# Side-chain substitutions in a minibinder against a PEGA domain-containing protein

The target is a PEGA domain-containing protein from the PVC group.

Target sequence: MKKNTLAWAGLLTLLTAIFGCNYDDDDFDHNPPPGMGCIIVNNNTANDIRVFVNGIATNNTDDADWEAYDMKPGVYRVVLEERHGDRSYRDDIDVIENRRTILDVTTDAVRRDRYDVYLYFD

Starting binder sequence: FKVNLDLPEEDKEFVENMLNYLAEYGDEEDEEFLFDMIKEELADAGVSEAEIQKVIDDFLAAAQ

Modelled complex:
């Protein structure tokens, strides 16, 4: 059985005959323009995150949501500020041509002063 | 606002961008966070506590 939104939208997706995969594997419907990369901040926490890239504020990433930022390949200083909390993250992040740089942000109930950030490229 | 310190341009630009955000859009929660962040950045870059405090004091005076 093909998984995805089959229960409610199975009428449409069955007709398209999208075979061969578990469709819920792609959490982000965004890819950078050719020749660029992007940073995706995936907020798996209970609070909004304010995002700074090289000190320039961007849109907040709402709780349980994600945002994408297209930019030229390079190294960027990324800062994440927990809204209404004390958690933060700061690191120099590689943006790679034609790839997404994913920051999967979670929290740990024991360490209330830090984010857990899992960085990967796809 | 300009940071008059002997630092790499990317460090100055980062700090200046955050201070300018704070001046134009920042709320009280941002102020506390950003000042702490800037102090850490400048300390990591080798700036003395006295010089760090002067940057913050100069920014606050300019924001008046």
């Amino acid at each position: 059985m093909k998984k995805n939104t089959l229960a409610w939208a199975g009428l449409l997706t069955l007709l398209t005959a999208i075979f061969g995969c578990n469709y819920d594997d792609d959490d982000f419907d965004h890819n950078p323009p050719p020749g660029m990369g992007c940073i995706i901040v995936n907020n798996n926490t209970a609070n909004d995150i304010r995002v700074f890239v090289n000190g320039i504020a961007t849109n907040n990433t709402d709780d349980a949501d994600w945002e994408a930022y297209d930019m030229k390949p390079g190294v960027y200083r990324v800062v994440l500020e927990e809204r209404h909390g004390d958690r933060s993250y700061r690191d120099d992040i590689d943006v790679i041509e034609n790839r997404r740089t994913i920051l999967d942000v979670t929290t740990d109930a024991v360490r209330r002063d830090r984010y857990d950030v899992y960085l990967y490229f796809d | 606002f300009k940071v008059n310190l002997d630092l790499p341009e990317e460090d100055k630009e980062f700090v200046e961008n955050m201070l300018n955000y704070l001046a134009e859009y920042g709320d009280e929660e941002d102020e506390e966070f950003l000042f702490d962040m800037i102090k850490e950045e400048l300390a990591d870059a080798g700036v003395s506590e006295a010089e760090i405090q002067k940057v913050i004091d100069d920014f606050l005076a300019a924001a008046q």

All structures here were modeled, so every effect on binding is a prediction rather than a measurement.

1. The first variant changed binder phenylalanine 14 to glutamate, phenylalanine 33 to arginine and methionine 37 to tryptophan, and was expected to reduce affinity. In the parent, here the starting binder, all three side chains had rested on target Val79. Two charges and a bulkier ring may have suited this nonpolar spot poorly, but the variant had no reliable pose.

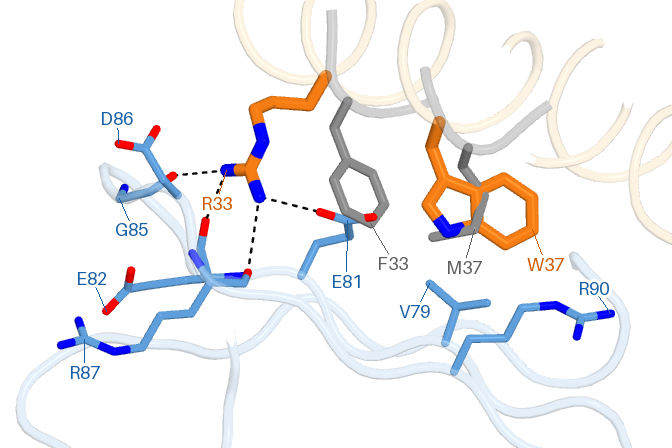
Phenylalanine 33 to arginine and methionine 37 to tryptophan near target Val79, Glu81 and Arg90, with old side chains gray, new ones orange and target residues blue. Dashes in these pictures mark polar contacts in a single prediction; some don't hold up in repeat predictions, and the text doesn't count them.

2. Changing glutamate 29 to aspartate, phenylalanine 33 to tyrosine and methionine 37 to glutamine was expected to reduce affinity greatly. Binder Glu29 had engaged target Arg83 and His84. The variant shortened its reach and added polar groups where the parent met target Val79, although no dependable complex emerged to show which mattered.

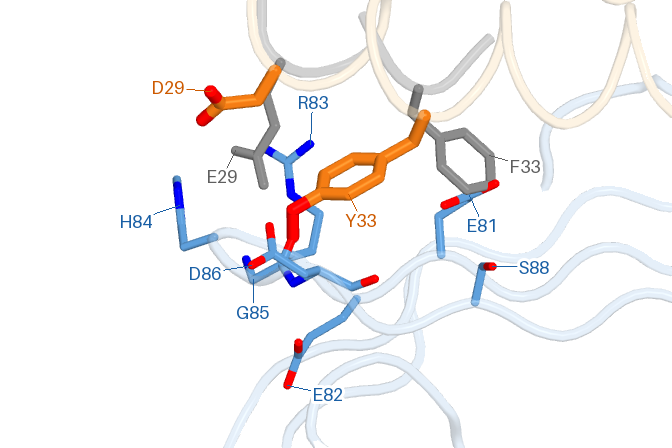
Phenylalanine 33 to tyrosine and glutamate 29 to aspartate near target Glu81, Arg83 and His84.

3. Asparagine 17 to alanine was expected to leave affinity about the same. The asparagine had hydrogen-bonded to the backbone of target Asn54 and touched Gly55 and Ile56; alanine kept only the Gly55 contact. The bond apparently contributed little, perhaps because water could replace it. The parent was retained.

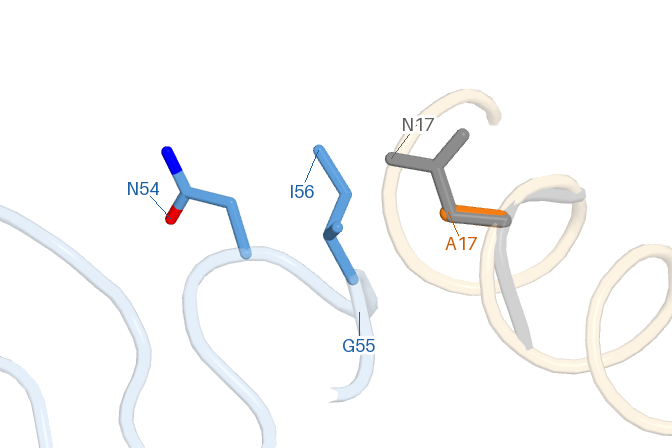
Asparagine 17 to alanine beside target Asn54, Gly55 and Ile56.

4. With asparagine 17 to glutamate, tyrosine 21 to serine and aspartate 30 to phenylalanine, a large reduction in affinity was expected. Binder Tyr21 had covered target Phe52 and Ala57, while binder Asp30 had formed salt bridges with target Arg50 and Arg83. Losing both ring and charge was a plausible cause, though the variant could not be placed with confidence.

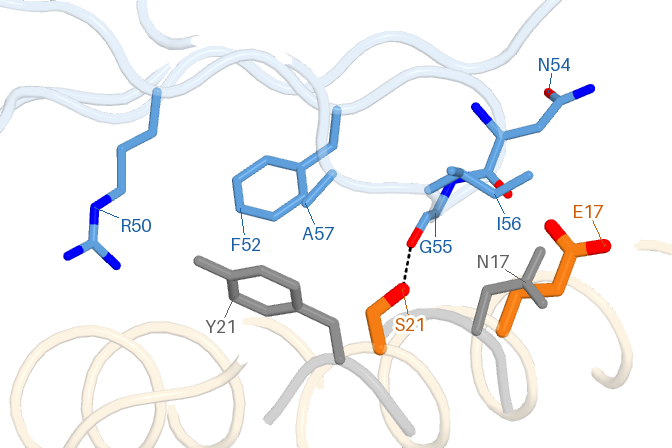
Asparagine 17 to glutamate and tyrosine 21 to serine near target Arg50, Phe52, Asn54 and Ala57.

5. Phenylalanine 14 to lysine was expected to reduce affinity sharply. The ring had lain against target Asn54, Gly55, Arg77 and Val79. No reliable pose was found, but lysine would replace a broad nonpolar face with a flexible chain and bring positive charge near Arg77.

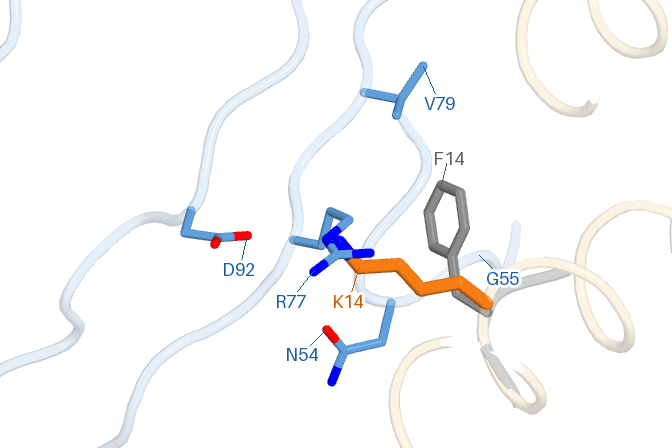
Phenylalanine 14 to lysine, overlaid on the parent's pose beside target Asn54, Gly55, Arg77 and Val79.

6. The next variant combined phenylalanine 14 to tyrosine, phenylalanine 33 to tyrosine and glutamate 41 to arginine, and its expected affinity fell steeply. Binder Glu41 had paired with target Arg77 and Arg90, which would probably repel another arginine. The added hydroxyls might also have been costly to bury. The pose was uncertain, and these effects could not be separated.

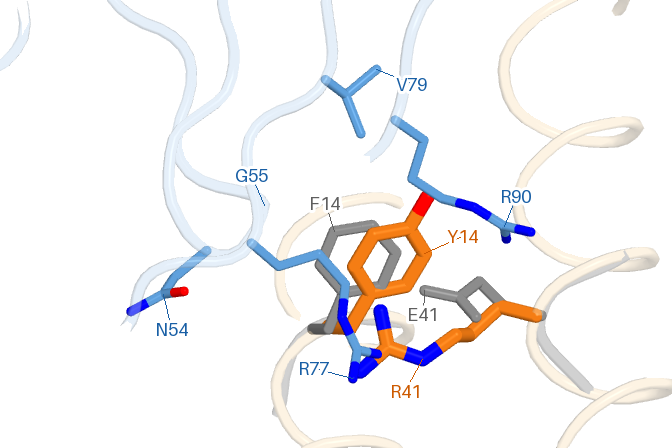
Phenylalanine 14 to tyrosine and glutamate 41 to arginine, overlaid on the parent's pose near target Arg77, Val79 and Arg90.

7. Tyrosine 21 to phenylalanine was expected to enhance affinity. The hydrogen bond to target Arg50 disappeared, but the ring packed against that arginine and stayed on Phe52 and Ala57. This suggested that the site valued an aromatic surface more than a hydroxyl, which must shed water on binding. The variant became the parent.

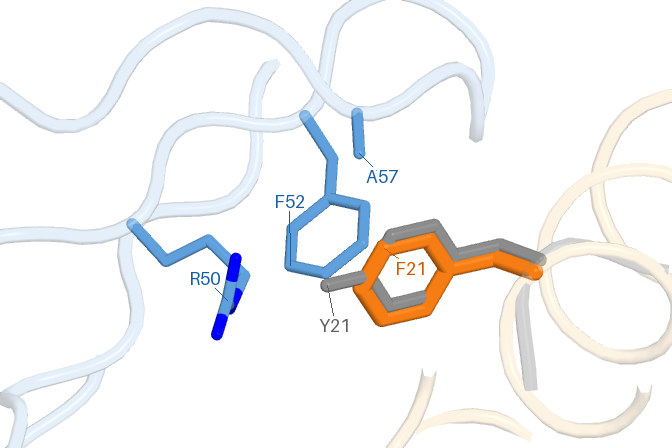
Tyrosine 21 to phenylalanine against target Arg50, Phe52 and Ala57.

8. Glutamate 29 to glycine was expected to reduce affinity. The glutamate had formed a salt bridge with target Arg83 and hydrogen bonds to the side chain and backbone of His84, whereas glycine made no lasting contact. Those bonds apparently outweighed any repulsion from target Glu81. Glycine may also have loosened the binder's second helix.

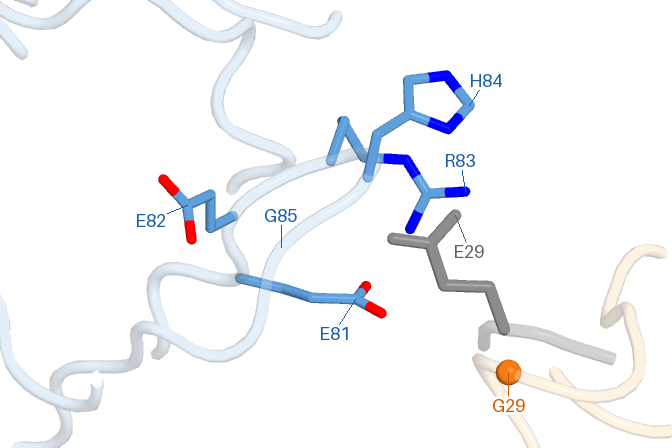
Glutamate 29 to glycine beside target Glu81, Arg83 and His84.

9. For glutamate 10 to aspartate, little change in affinity was expected. Both side chains only grazed target Arg77, so shortening the acid altered little. The substitution was set aside.

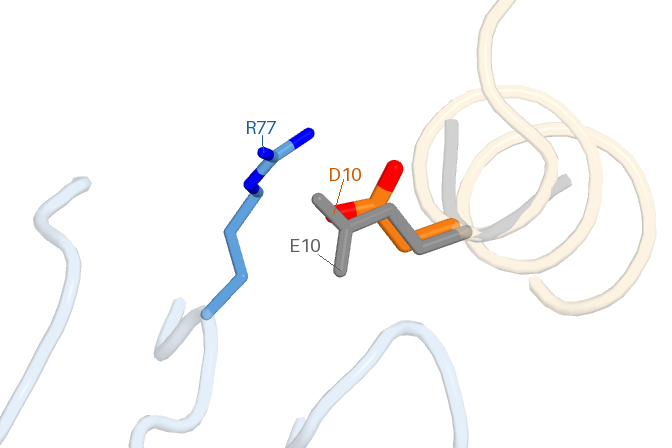
Glutamate 10 to aspartate near target Arg77.

10. Lysine 2 to arginine, glutamate 10 to aspartate and glutamate 40 to leucine were together expected to enhance affinity. Binder Asp10 now formed a salt bridge with target Arg77, while binder Asp44 lost its bridge to target Arg90. Positions 2 and 40 made no persistent target contact before or after. Since Asp10 alone had been neutral, the contacts did not fully explain the gain. All three substitutions passed into the new parent.

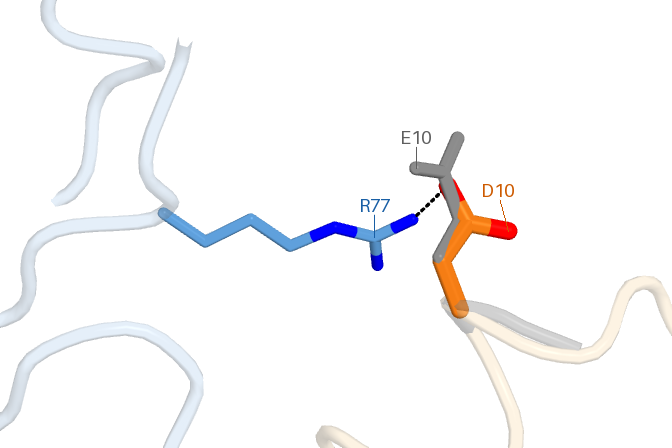
Glutamate 10 to aspartate, as modeled in the triple variant, beside target Arg77.

11. Combining aspartate 11 to serine, glutamate 32 to aspartate and isoleucine 38 to valine was expected to reduce affinity. Binder Asp11 had formed a salt bridge with target Arg77, which serine only brushed. That loss was a likely contributor, although the other substitutions, neither in steady contact with the target, could have acted through the binder's fold.

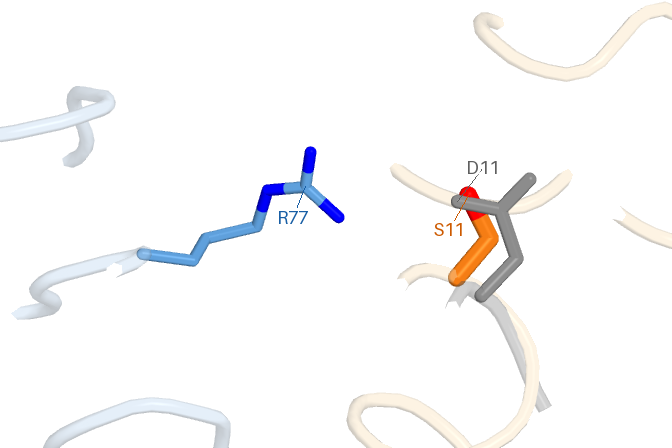
Aspartate 11 to serine beside target Arg77.

12. Affinity was expected to drop greatly with valine 15 to threonine, glutamate 32 to aspartate and leucine 34 to valine. Of these binder residues, only Leu34 had consistently touched the target, at Phe52. Valine has less reach, and all three replacements favor helices less than the originals. Without a trustworthy pose, both explanations remained tentative.

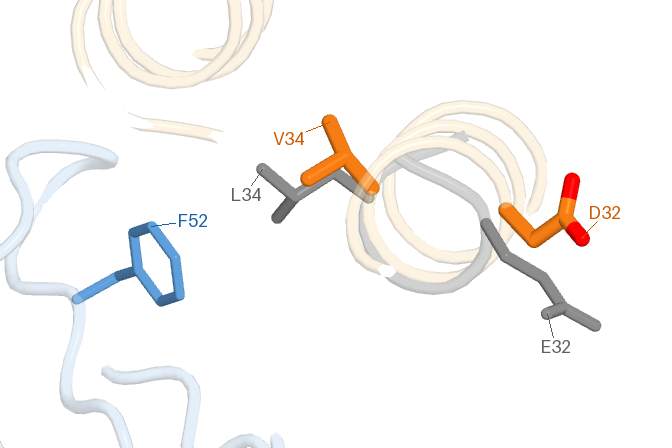
Leucine 34 to valine and glutamate 32 to aspartate, overlaid on the parent's pose with target Phe52.

13. Aspartate 27 to tryptophan was expected to reduce affinity. From a binder loop, the aspartate had made a salt bridge with target Arg83; tryptophan found no stable partner. Binder Glu29 also lost its bond to the target His84 backbone, and binder Met18 left target Val79, suggesting that the acid helped position its surroundings.

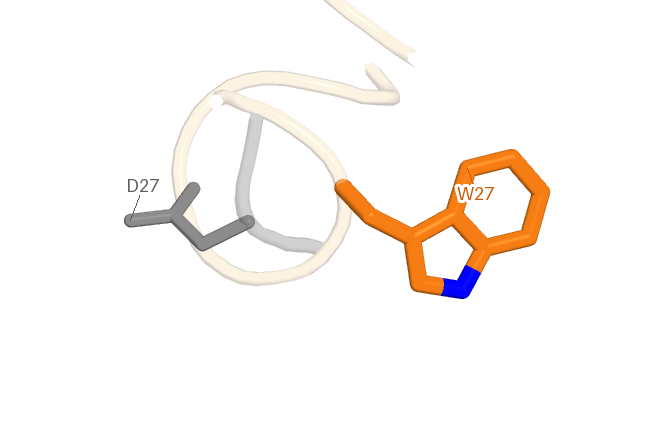
Aspartate 27 to tryptophan, with the parent overlaid on the new pose and no target residue close enough to draw.

14. Aspartate 10 to glutamine, glutamate 13 to leucine and glutamate 29 to asparagine were jointly expected to reduce affinity severely. Binder Gln10 traded the salt bridge with target Arg77 for hydrogen bonds to Asn54 and the Val75 backbone. Binder position 13 still only skimmed target Asn54. Binder Asn29 failed to hold target Arg83 or His84, and binder Asp27 also released Arg83. Removing three acids probably weakened attraction to this arginine-rich face.

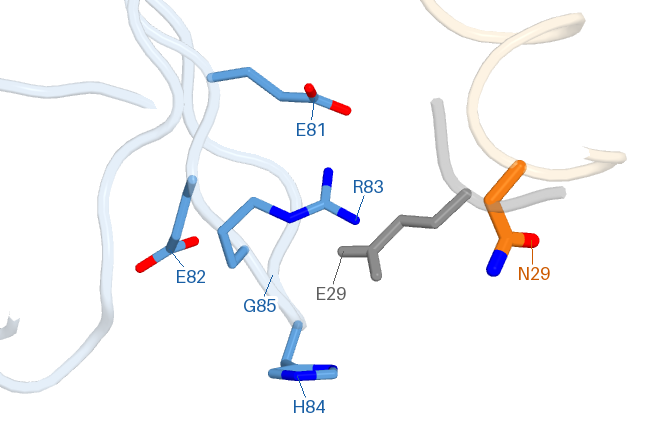
Glutamate 29 to asparagine near target Glu81, Arg83 and His84.

15. A large loss of affinity was expected from methionine 18 to serine, aspartate 27 to arginine and glutamate 29 to threonine. Binder Met18 had covered target Phe52, Gly55 and Val79, and both acids had paired with target Arg83. No confident placement emerged, perhaps because nonpolar packing and charge pairing were disrupted together.

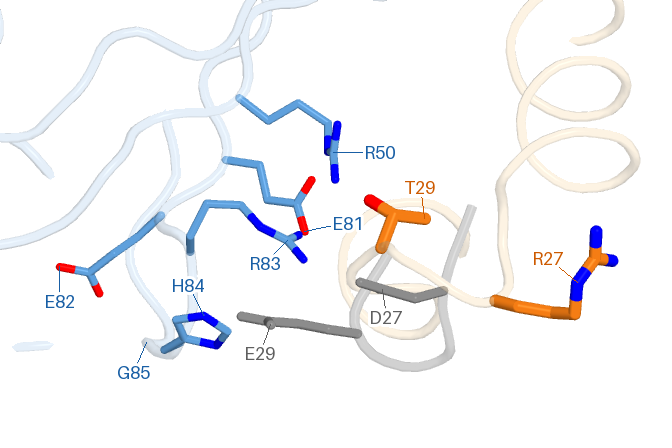
Glutamate 29 to threonine and aspartate 27 to arginine, overlaid on the parent's pose near target Arg50, Arg83 and His84.

16. Phenylalanine 33 to threonine was expected to reduce affinity. The ring had spanned target Val79, Glu81 and Ser88, but threonine only grazed the last two. Binder Met18 also lost contact with target Val79. New packing by binder Glu29, Leu34 and Glu41 apparently could not make up for the missing ring.

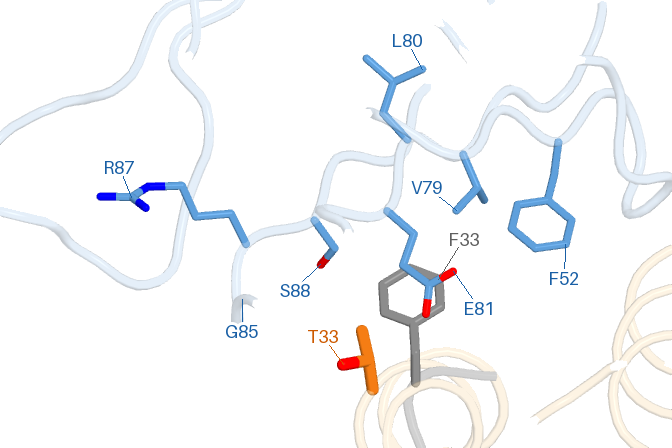
Phenylalanine 33 to threonine near target Val79, Glu81 and Ser88.

17. Aspartate 11 to serine, made alone, was expected to reduce affinity greatly. The salt bridge to target Arg77 again gave way to a faint contact, and binder Met37 no longer packed against target Arg90. Neighboring binder Asp10 apparently could not compensate. The contacts did not explain why the penalty exceeded that of variant 11.

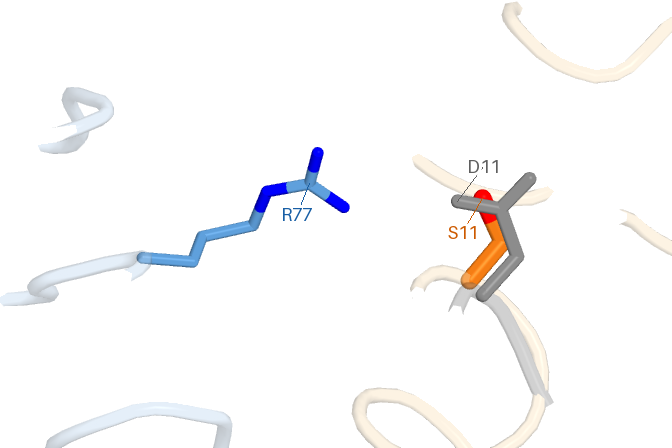
The single substitution of aspartate 11 to serine beside target Arg77.

The best design was variant 10, carrying lysine 2 to arginine, glutamate 10 to aspartate, tyrosine 21 to phenylalanine and glutamate 40 to leucine. Its interface was modeled with confidence, and it was expected to bind far better than the starting design.

Final binder sequence: FRVNLDLPEDDKEFVENMLNFLAEYGDEEDEEFLFDMIKLELADAGVSEAEIQKVIDDFLAAAQ

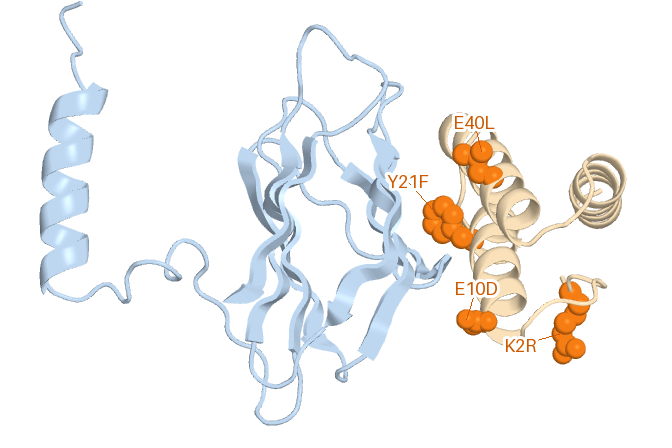
The final complex, with the target pale blue, the binder pale orange and side chains that differ from the start shown as orange spheres.

For this target, the predictions favored nonpolar packing on the strands around Phe52, Gly55 and Val79, bordered by acids facing the arginines. In the binder, phenylalanine was preferred at positions 14, 21 and 33. Met18, Leu34 and Met37 completed the patch, although none was varied alone. Binder Asp11 served target Arg77, and binder Asp27 and Glu29 held the target loop containing Arg83 and His84. The acids at binder positions 10, 30 and 41 added salt bridges whose individual value was less certain, while position 17 tolerated alanine. The predictions argued against putting small polar or charged residues in the nonpolar patch, and against neutralizing or reversing the acids paired with the target's arginines.